Engineer: The target is a DUF4351 domain-containing protein from Alphaproteobacteria.

Target sequence: MDQLSDLKRSDNPFAIITLVHLTAKRTKNHPDERFQEKKNITRSLYKQGLSRQKIIDLYRFIDGILSLPEKLDALFWEDLSRFEESQKMPYVTSVERIGIRKGEQIGEAKILTRLLQRRFGIVPEWASEKIAKAEPSSLEEWADRVLDTPTLDEIFADKL

Starting minibinder sequence: DLSKSTYIKGILGLIKFVGEDALKEFFDLDDLYDEVDEIDNDDKFLKILKKLQKAYEKAEKKKKQ

Predicted complex (target, then binder):
């Protein structure tokens, strides 16, 4: 009965990471249950003694794994905003309002560059320059294309 | 059964959480990212998670010393 509470109070963030993975499997095709579990798991981050940046980083993991339909995602964001306000810990919601994507550009650029090097060997200078200047949304789109697109030109092609 | 995109996004978040500098002390980052690109099932995902956990725990122990 207290195992879930003990897990949520653990100083080990990898207990939370394991719980997120198990929850993703258990709540597949059950978005209402996933919404409730995502809420509970995310709130538990604030009781772990983690720094603000660690909470933001773990939130990004939780959000990436426990995806929700658009309507539930908006409700989740509203609930998280109220929770952070009540705890006086506006860590995630203050950064998301300013655009968490600025920091994501650097990480996504590194990942995309390594994926391209793996597939094509050498990343040409024109590709490196596009990556360095790209918005995070472009980097995400190109990274998705890398998995199944045959040429560099097609990966970076504009789609309107 | 998670998509390949979901696995990769999850691991990217955890690489940021642990920190590439901490990971460099224990792994060749090129080899790590090669392993990430091959994730398509839970077993491979859990294998990388364990590597990240070990690096994180060692980095945190080093900071407390």
């Amino acid at each position: 009965m207290d195992q879930l509470s003990d897990l949520k109070r653990s100083d080990n963030p990898f207990a939370i990471i394991t719980l997120v993975h198990l929850t993703a499997k258990r709540t597949k095709n059950h978005p209402d249950e996933r919404f409730q579990e995502k809420k509970n798991i995310t709130r538990s981050l604030y009781k772990q003694g983690l720094s603000r940046q660690k909470i933001i980083d773990l939130y990004r993991f939780i959000d990436g794994i426990l995806s929700l339909p658009e309507k539930l995602d908006a409700l989740f964001w509203e609930d998280l905003s109220r929770f952070e306000e009540s705890q006086k810990m506006p860590y995630v919601t203050s950064v998301e309002r300013i655009g968490i994507r600025k920091g994501e550009q650097i990480g996504e650029a590194k990942i995309l560059t390594r994926l391209l090097q793996r597939r094509f060997g050498i990343v040409p200078e024109w590709a490196s320059e596009k990556i360095a200047k790209a918005e995070p949304s472009s980097l995400e789109e190109w990274a998705d294309r890398v998995l199944d697109t045959p040429t560099l030109d097609e990966i970076f092609a504009d789609k309107l | 059964d998670l998509s390949k995109s979901t696995y990769i996004k999850g691991i990217l978040g955890l690489i940021k959480f642990v920190g590439e500098d901490a990971l460099k002390e224990f792994f060749d980052l090129d080899d790590l990212y090669d392993e990430v690109d091959e994730i398509d099932n839970d077993d491979k995902f859990l294998k990388i998670l364990k590597k990240l956990q070990k690096a994180y725990e060692k980095a945190e122990k080093k900071k407390k010393q």

Analyst: All structures and binding outcomes here are computed predictions, not measurements.

Engineer: The first round is Leu14Lys/Lys16Arg. In the binder's first helix, Leu14 rests on target Ile17 and Phe61, and Lys16 sits near the target's like-charged Arg60. Is the effect on affinity enhancing, neutral or detrimental?

Analyst: Neutral, by prediction, so the starting design remains the parent. The binder shifts, with Lys14 grazing target Asp57 and Arg16 finding no steady partner. Binder Ile11 now meets target Ile17, which may compensate for the missing leucine.

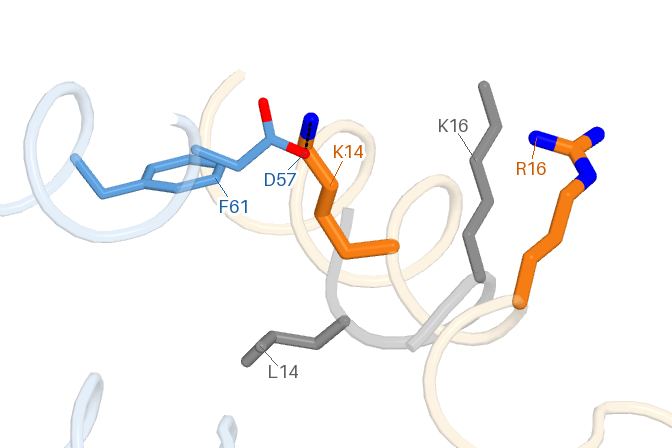
Leu14Lys/Lys16Arg near target Asp57 and Phe61, with the old binder laid onto the new pose, old side chains gray, new ones orange and target residues blue. The close-ups each come from a single predicted structure, whose polar contacts are dashed; the description keeps to bonds found in a majority of the models.

Engineer: Leu14Met/Asp42Tyr changes that leucine and a fourth-helix aspartate that hydrogen-bonds to target His21 and forms a salt bridge with target Lys25. Harmful or helpful?

Analyst: Very harmful, the prediction suggests. No reliable pose emerges. Losing the aspartate's polar contacts could matter, but either mutation may be responsible.

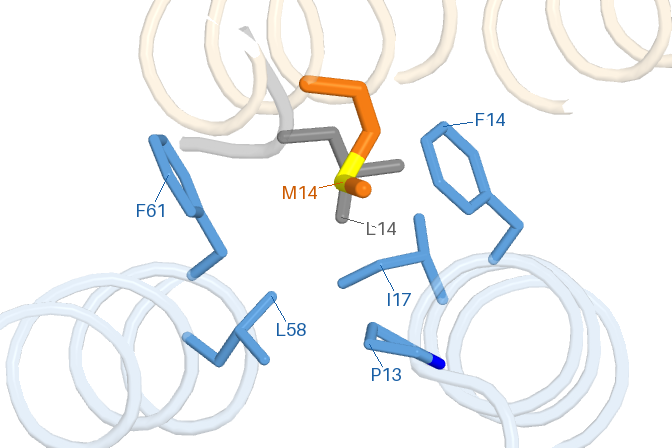
Leu14Met among target Phe14, Ile17 and Phe61.

Engineer: Lys16Leu/Tyr33Asp removes the charge near target Arg60 and a third-helix ring lying against target Ile111 and Arg114. What's it likely to do to binding?

Analyst: Likely nothing, as modelled, and the parent stays. In a shifted pose, Leu16 touches target Lys110 and Asp33 pairs with target Arg118, while binder Leu14 leaves target Phe61. Gains and losses may cancel.

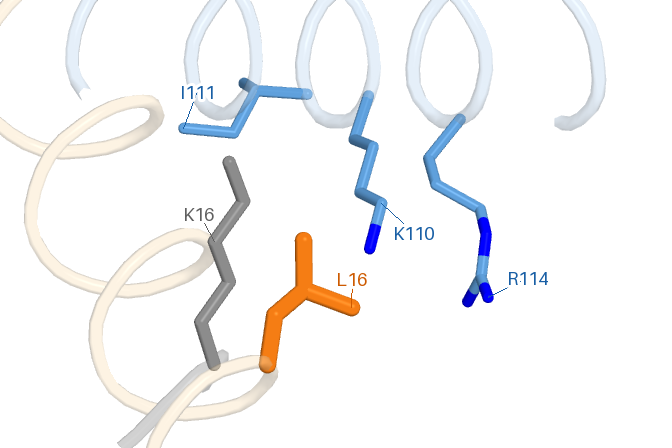
Lys16Leu near target Lys110, Ile111 and Arg114, with the old binder overlaid on the new pose.

Engineer: In the third helix, Asp37 contacts target Leu115 and pairs with target Arg118; in the fourth, Leu46 touches target His21. Does Asp37Gly/Leu46Glu make this a better binder?

Analyst: Yes, it is predicted to, and this becomes the parent. Both new residues only skim the target, but binder Lys4 and Lys9 gain contacts with target Ala143 and Glu108, respectively. Removing the side chain at 37 may let the binder settle better, though neither mutation is tested alone.

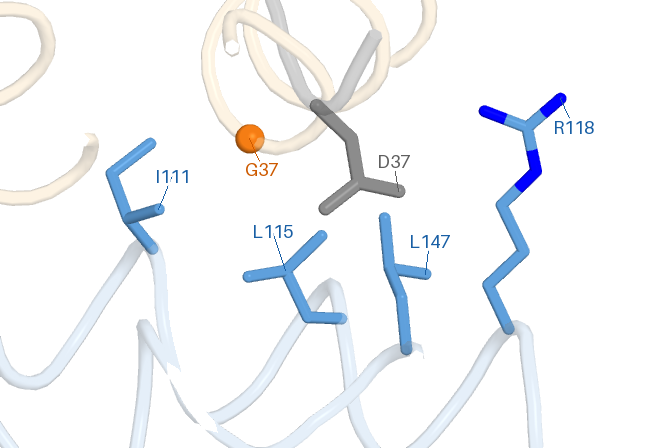
Asp37Gly beside target Ile111, Leu115 and Arg118.

Engineer: Leu2, in the binder's opening loop, touches target Ala24, and Glu46 brushes target His21. Does Leu2Phe/Glu46Tyr push affinity up or down?

Analyst: Down, in the prediction. Phe2 spreads across target His21, Ala24, Lys25 and Ile65, and Tyr46 leans on that same histidine. These added contacts don't explain the loss.

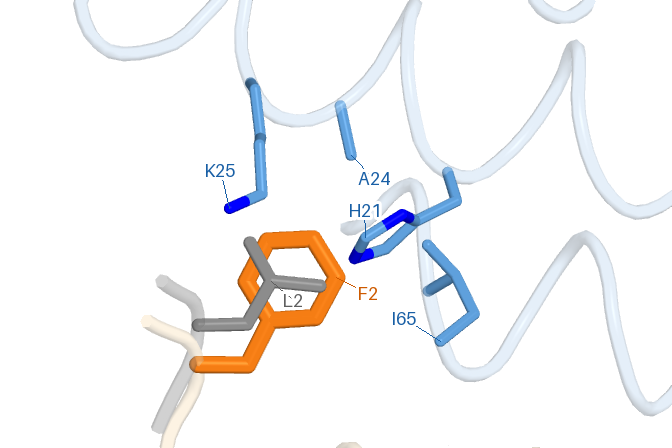
Leu2Phe with target His21, Ala24, Lys25 and Ile65.

Engineer: Leu14Asn/Glu38Val replaces the leucine on target Ile17 and Phe61, plus a third-helix glutamate paired with target Arg118. Is it likely to gain or lose affinity?

Analyst: It is expected to lose a great deal, and no dependable pose appears. A polar amide probably suits that hydrophobic patch poorly, and valine cannot form a salt bridge.

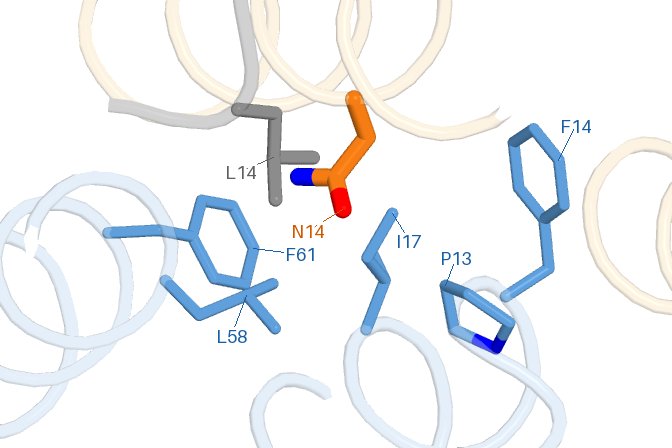
Leu14Asn among target Ile17, Leu58 and Phe61.

Engineer: Gly10Ala/Leu14Phe enlarges the same leucine and a first-helix glycine that grazes target Phe61 and Ile65. How would you classify the effect?

Analyst: Detrimental to predicted affinity. Ala10 settles against both residues, and the new phenylalanine adds target Phe14 to the leucine's contacts. Binder Leu52 loses that target ring, so the extra bulk may displace existing packing.

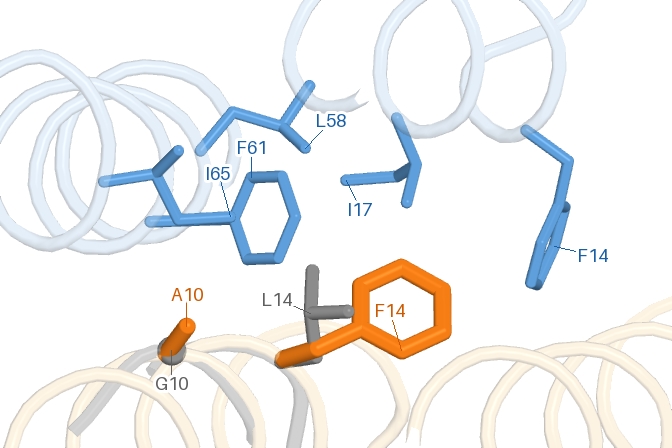
Gly10Ala/Leu14Phe with target Phe14, Ile17, Phe61 and Ile65.

Engineer: Also in the first helix, Ile11 has no steady target contact, while Gly13 lightly touches target Asp57, Arg60 and Phe61. Is Ile11Met/Gly13Ala harmful or helpful?

Analyst: Helpful, according to the prediction, and both mutations carry forward. Ala13 nestles against target Arg60 and Phe61, while Met11 has no lasting target partner. The added methyl may fill a small gap and steady the helix, though methionine could contribute indirectly.

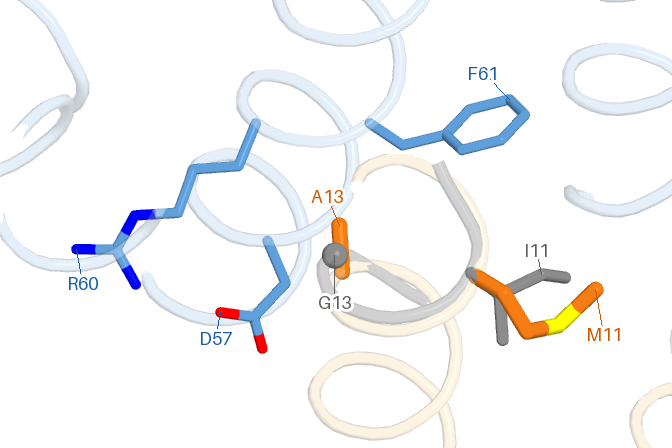
Ile11Met/Gly13Ala with target Asp57, Arg60 and Phe61.

Engineer: In the fourth helix, Phe45 lies against target His21 and Phe61, and Tyr56 against target Pro13 and Phe14. What's Phe45Leu/Tyr56Trp likely to do?

Analyst: Likely diminish binding sharply, as modelled. Trp56 adds target Asn12, but binder Leu45 and Leu14 both lose target Phe61. Poorer packing around that ring is a plausible cause, although the tryptophan may share the blame.

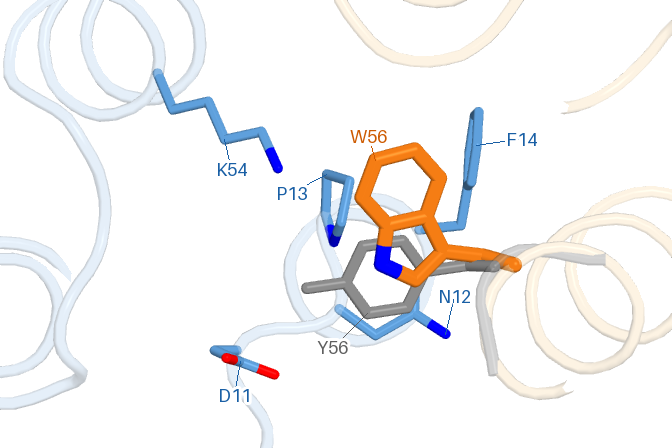
Tyr56Trp near target Asn12, Pro13 and Phe14, with the old binder overlaid on the new pose.

Engineer: Third-helix Asp30 holds target Arg114 through a salt bridge and a backbone hydrogen bond, and Gly37 skims target Ile111 and Leu115. Does Asp30Tyr/Gly37Asn make a better binder?

Analyst: No, a far worse one by prediction. The pose moves, neither new residue keeps a steady contact, and binder Ile8 and Tyr33 leave target Ile111. The lost charge pair, added bulk at 37, or both could explain it.

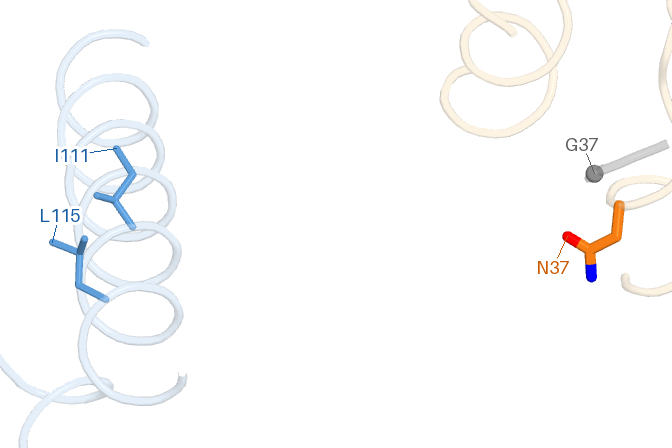
Gly37Asn with target Ile111 and Leu115.

Engineer: On that helix, Val36 touches target Ile111 and Glu38 pairs with target Arg118. Does Val36Tyr/Glu38Gln send affinity up or down?

Analyst: Far down, in the computed result, with no trustworthy pose. Tyrosine may be too large for the valine's space, and glutamine gives up the charge, but their effects can't be separated.

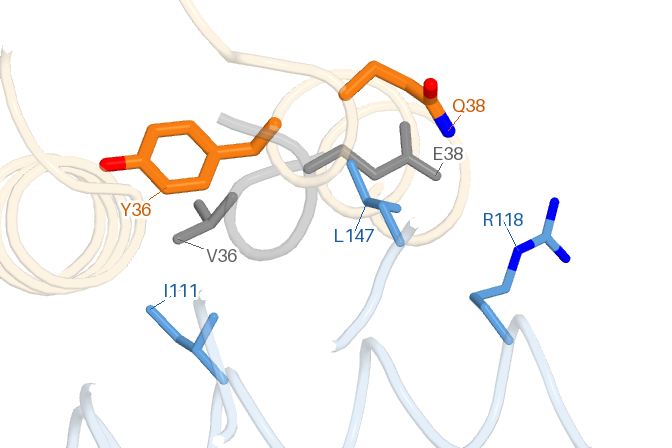
Val36Tyr/Glu38Gln with target Ile111, Arg118 and Leu147.

Engineer: First-helix Phe17 contacts target Pro13, Lys54, Asp57 and Leu58, with a backbone hydrogen bond to that lysine. Binder Phe45 spans target His21 and Phe61. Assess whether Phe17Leu/Phe45Leu gains or loses affinity.

Analyst: It is predicted to lose heavily. Leu17 gives up target Asp57 and the hydrogen bond, and Leu45 again misses target Phe61. Leucine stays hydrophobic but seems to lack the reach of these rings.

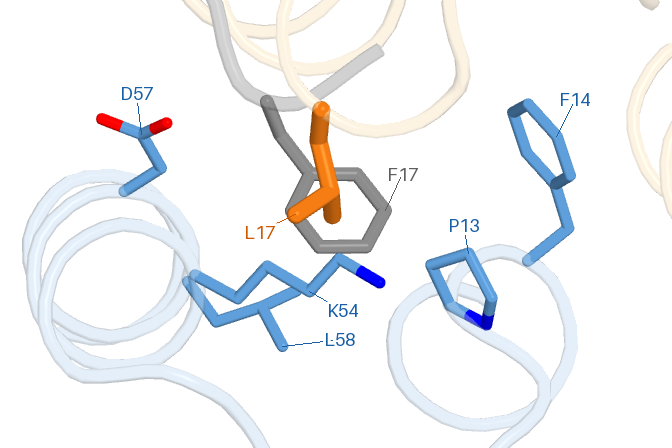
Phe17Leu among target Pro13, Lys54, Asp57 and Leu58.

Engineer: Ala13Leu/Gly37Ala enlarges the alanine on target Arg60 and Phe61 and the glycine near target Ile111 and Leu115. Enhancing, neutral or detrimental?

Analyst: Strongly detrimental to modelled binding. Leu13 keeps the same partners, Ala37 meets target Leu115, and binder Leu2 loses target Ala24. The contacts explain little, though one or both sites may have scant room.

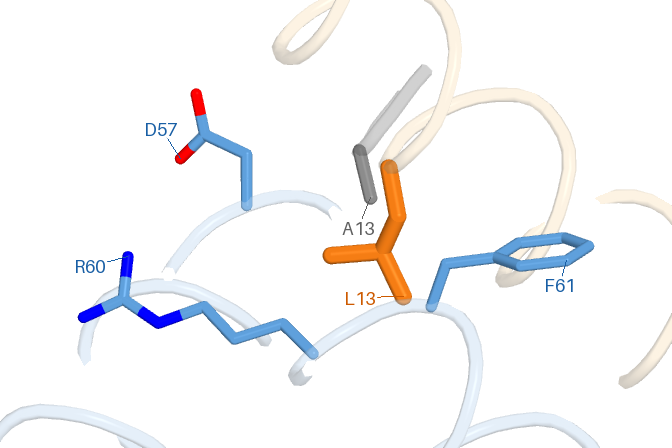
Ala13Leu beside target Asp57, Arg60 and Phe61.

Engineer: First-helix Lys4 touches target Ala143, and Tyr56 covers target Pro13 and Phe14. Is Lys4Trp/Tyr56Trp harmful or helpful?

Analyst: Very harmful, the prediction indicates. The binder shifts, and Trp56 extends to target Asp11 and Asn12, while Trp4 finds no stable contact. Binder Leu2, Ser5 and Ile8 lose contacts too, so accommodating the larger rings may unseat that end of the chain.

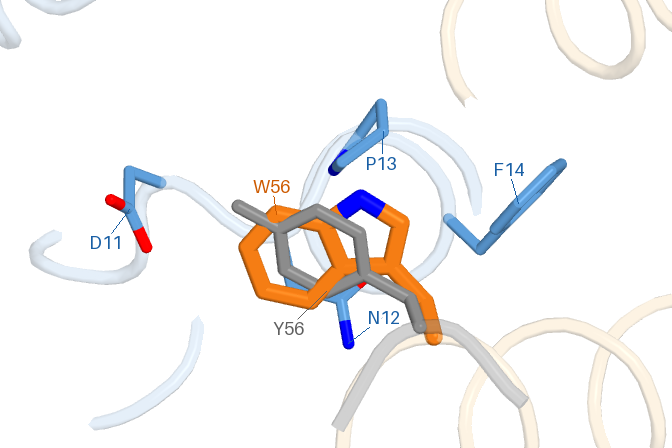
Tyr56Trp near target Asp11, Asn12, Pro13 and Phe14, with the old binder overlaid on the new pose.

Engineer: Glu38His/Gln53Pro replaces the glutamate paired with target Arg118 and a fourth-helix glutamine on target Phe14. What's that likely to do?

Analyst: Likely nothing to predicted binding, so the parent stays. His38 touches target Leu147, and Pro53 keeps the glutamine's contact despite proline's tendency to disrupt helices. The salt bridge at 38 appears replaceable.

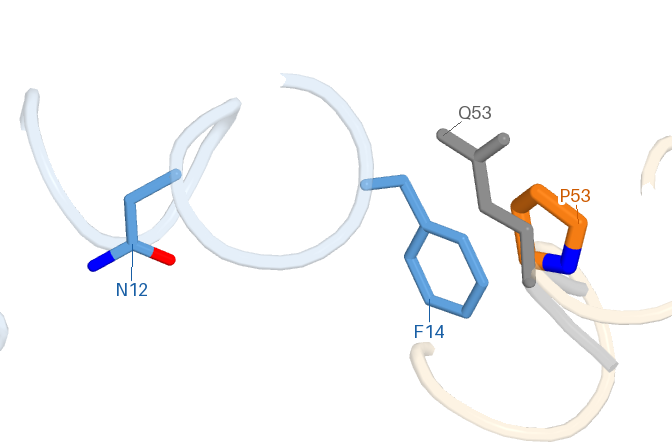
Gln53Pro beside target Asn12 and Phe14.

Engineer: Ile48Val/Gln53Glu changes that glutamine and a fourth-helix isoleucine with no steady target contact. Does it make a better binder?

Analyst: No, it's predicted to be about the same, and isn't kept. Val48 stays off the target and Glu53 still touches target Phe14, suggesting that this contact tolerates different side chains.

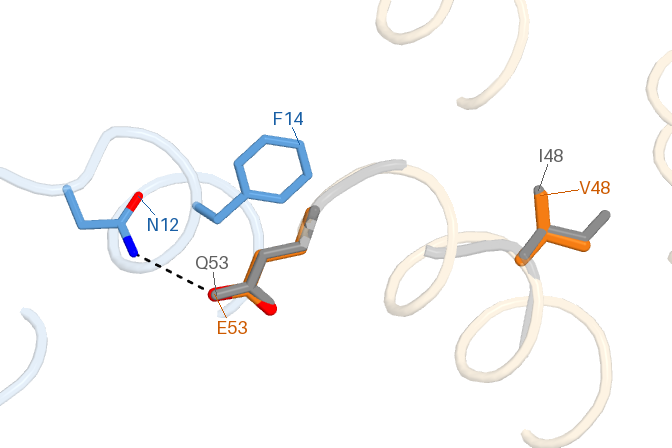
Ile48Val/Gln53Glu with target Asn12 and Phe14.

Engineer: Leu14Phe/Glu38Asp revisits the leucine on target Ile17 and Phe61 and shortens the acid paired with target Arg118. Does affinity go up or down?

Analyst: Steeply down, as computed. Asp38 keeps the salt bridge. The new ring again reaches target Phe14, which binder Leu49 and Leu52 both lose. That repetition suggests crowding at binder position 14, without isolating it.

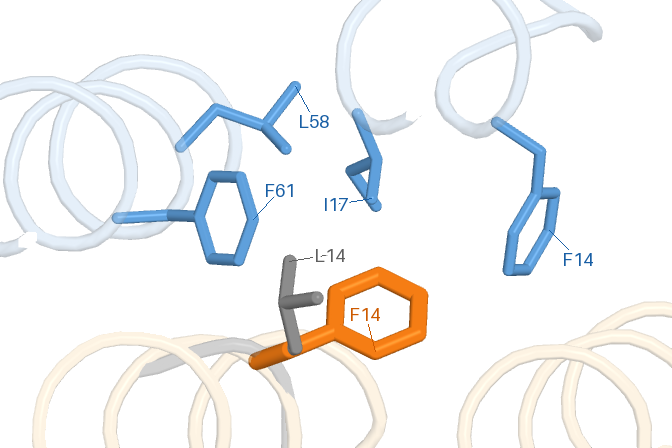
Leu14Phe among target Phe14, Ile17, Leu58 and Phe61.

Engineer: Lys9Tyr/Leu14Tyr changes the same leucine and a first-helix lysine lying against target Glu104 and Glu108. Is a gain or loss of affinity likelier?

Analyst: A large loss is predicted, with no convincing placement of the binder. Tyrosine may crowd position 14, and removing a positive charge beside the target's acids could add to the cost.

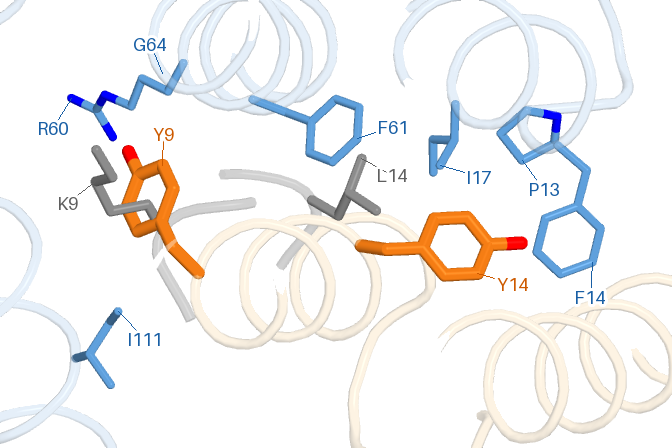
Lys9Tyr/Leu14Tyr with target Ile17, Phe61, Gly64 and Ile111.

Engineer: At the binder's tip, Asp1 grazes target Lys28, while Lys4 touches target Ala143. Classify Asp1Ser/Lys4Leu: enhancing, neutral or detrimental?

Analyst: Enhancing, by prediction, and it becomes the parent. Ser1 still only brushes target Lys28, but Leu4 rests on target Leu115, and binder Ser5 gains hydrogen bonds to target Asp144. A moderate-sized hydrophobic side chain may seat this helix end better, although Ser1 could also contribute.

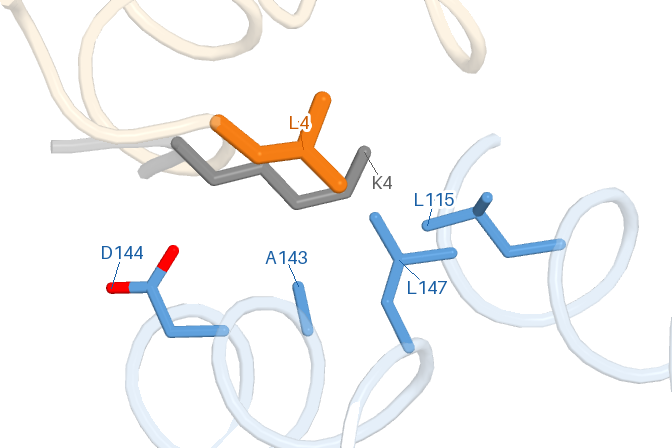
Lys4Leu among target Leu115, Ala143, Asp144 and Leu147.

Engineer: Which design is best overall?

Analyst: The one carrying Asp1Ser/Lys4Leu/Ile11Met/Gly13Ala/Asp37Gly/Leu46Glu. It is predicted to bind far better than the start, with a confidently modelled interface.

Final sequence: SLSLSTYIKGMLALIKFVGEDALKEFFDLDDLYDEVGEIDNDDKFEKILKKLQKAYEKAEKKKKQ

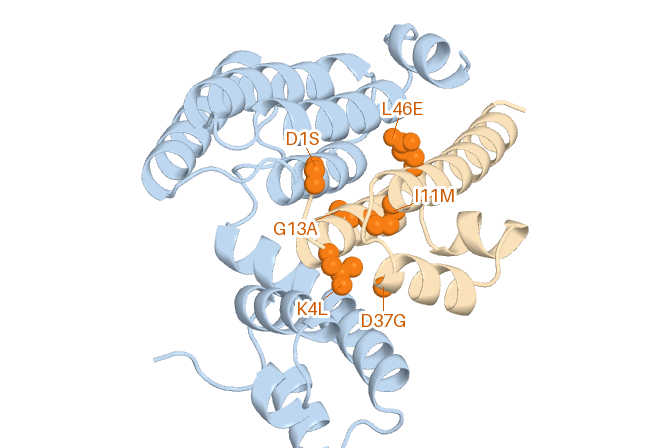
The whole final complex, with the target pale blue, the binder pale orange and side chains that differ from the start as orange spheres.

Engineer: What does this target want from a binder?

Analyst: The predictions favor closely fitted hydrophobic packing on two surfaces. Around target Pro13, Phe14, Ile17 and Phe61, they favor leucine at binder position 14, phenylalanines at 17 and 45, and a small alanine at 13, supported by Leu49, Leu52 and Tyr56. Around target Ile111 and Leu115, the binder offers Leu4, Ile8, Leu12, Tyr33 and Val36, with glycine favored at 37.

Polar contacts border these patches. Binder Asp30 and Asp34 pair with target Arg114, binder Asp42 with target His21 and Lys25, binder Lys9 with target Glu140, and binder Ser5 with target Asp144. Binder positions 16, 48 and 53 look more tolerant.

Because mutations come in pairs, the cautions are inferences. The predictions disfavor tryptophan at 4 or 56, extra bulk at 13, 36 or 37, and leucine at 17 or 45. At 14, methionine, asparagine and aromatic rings all accompany losses, and only lysine breaks even, in a shifted pose. Several losing designs add contacts, so the predictions favor side chains that fit while preserving their neighbors' packing.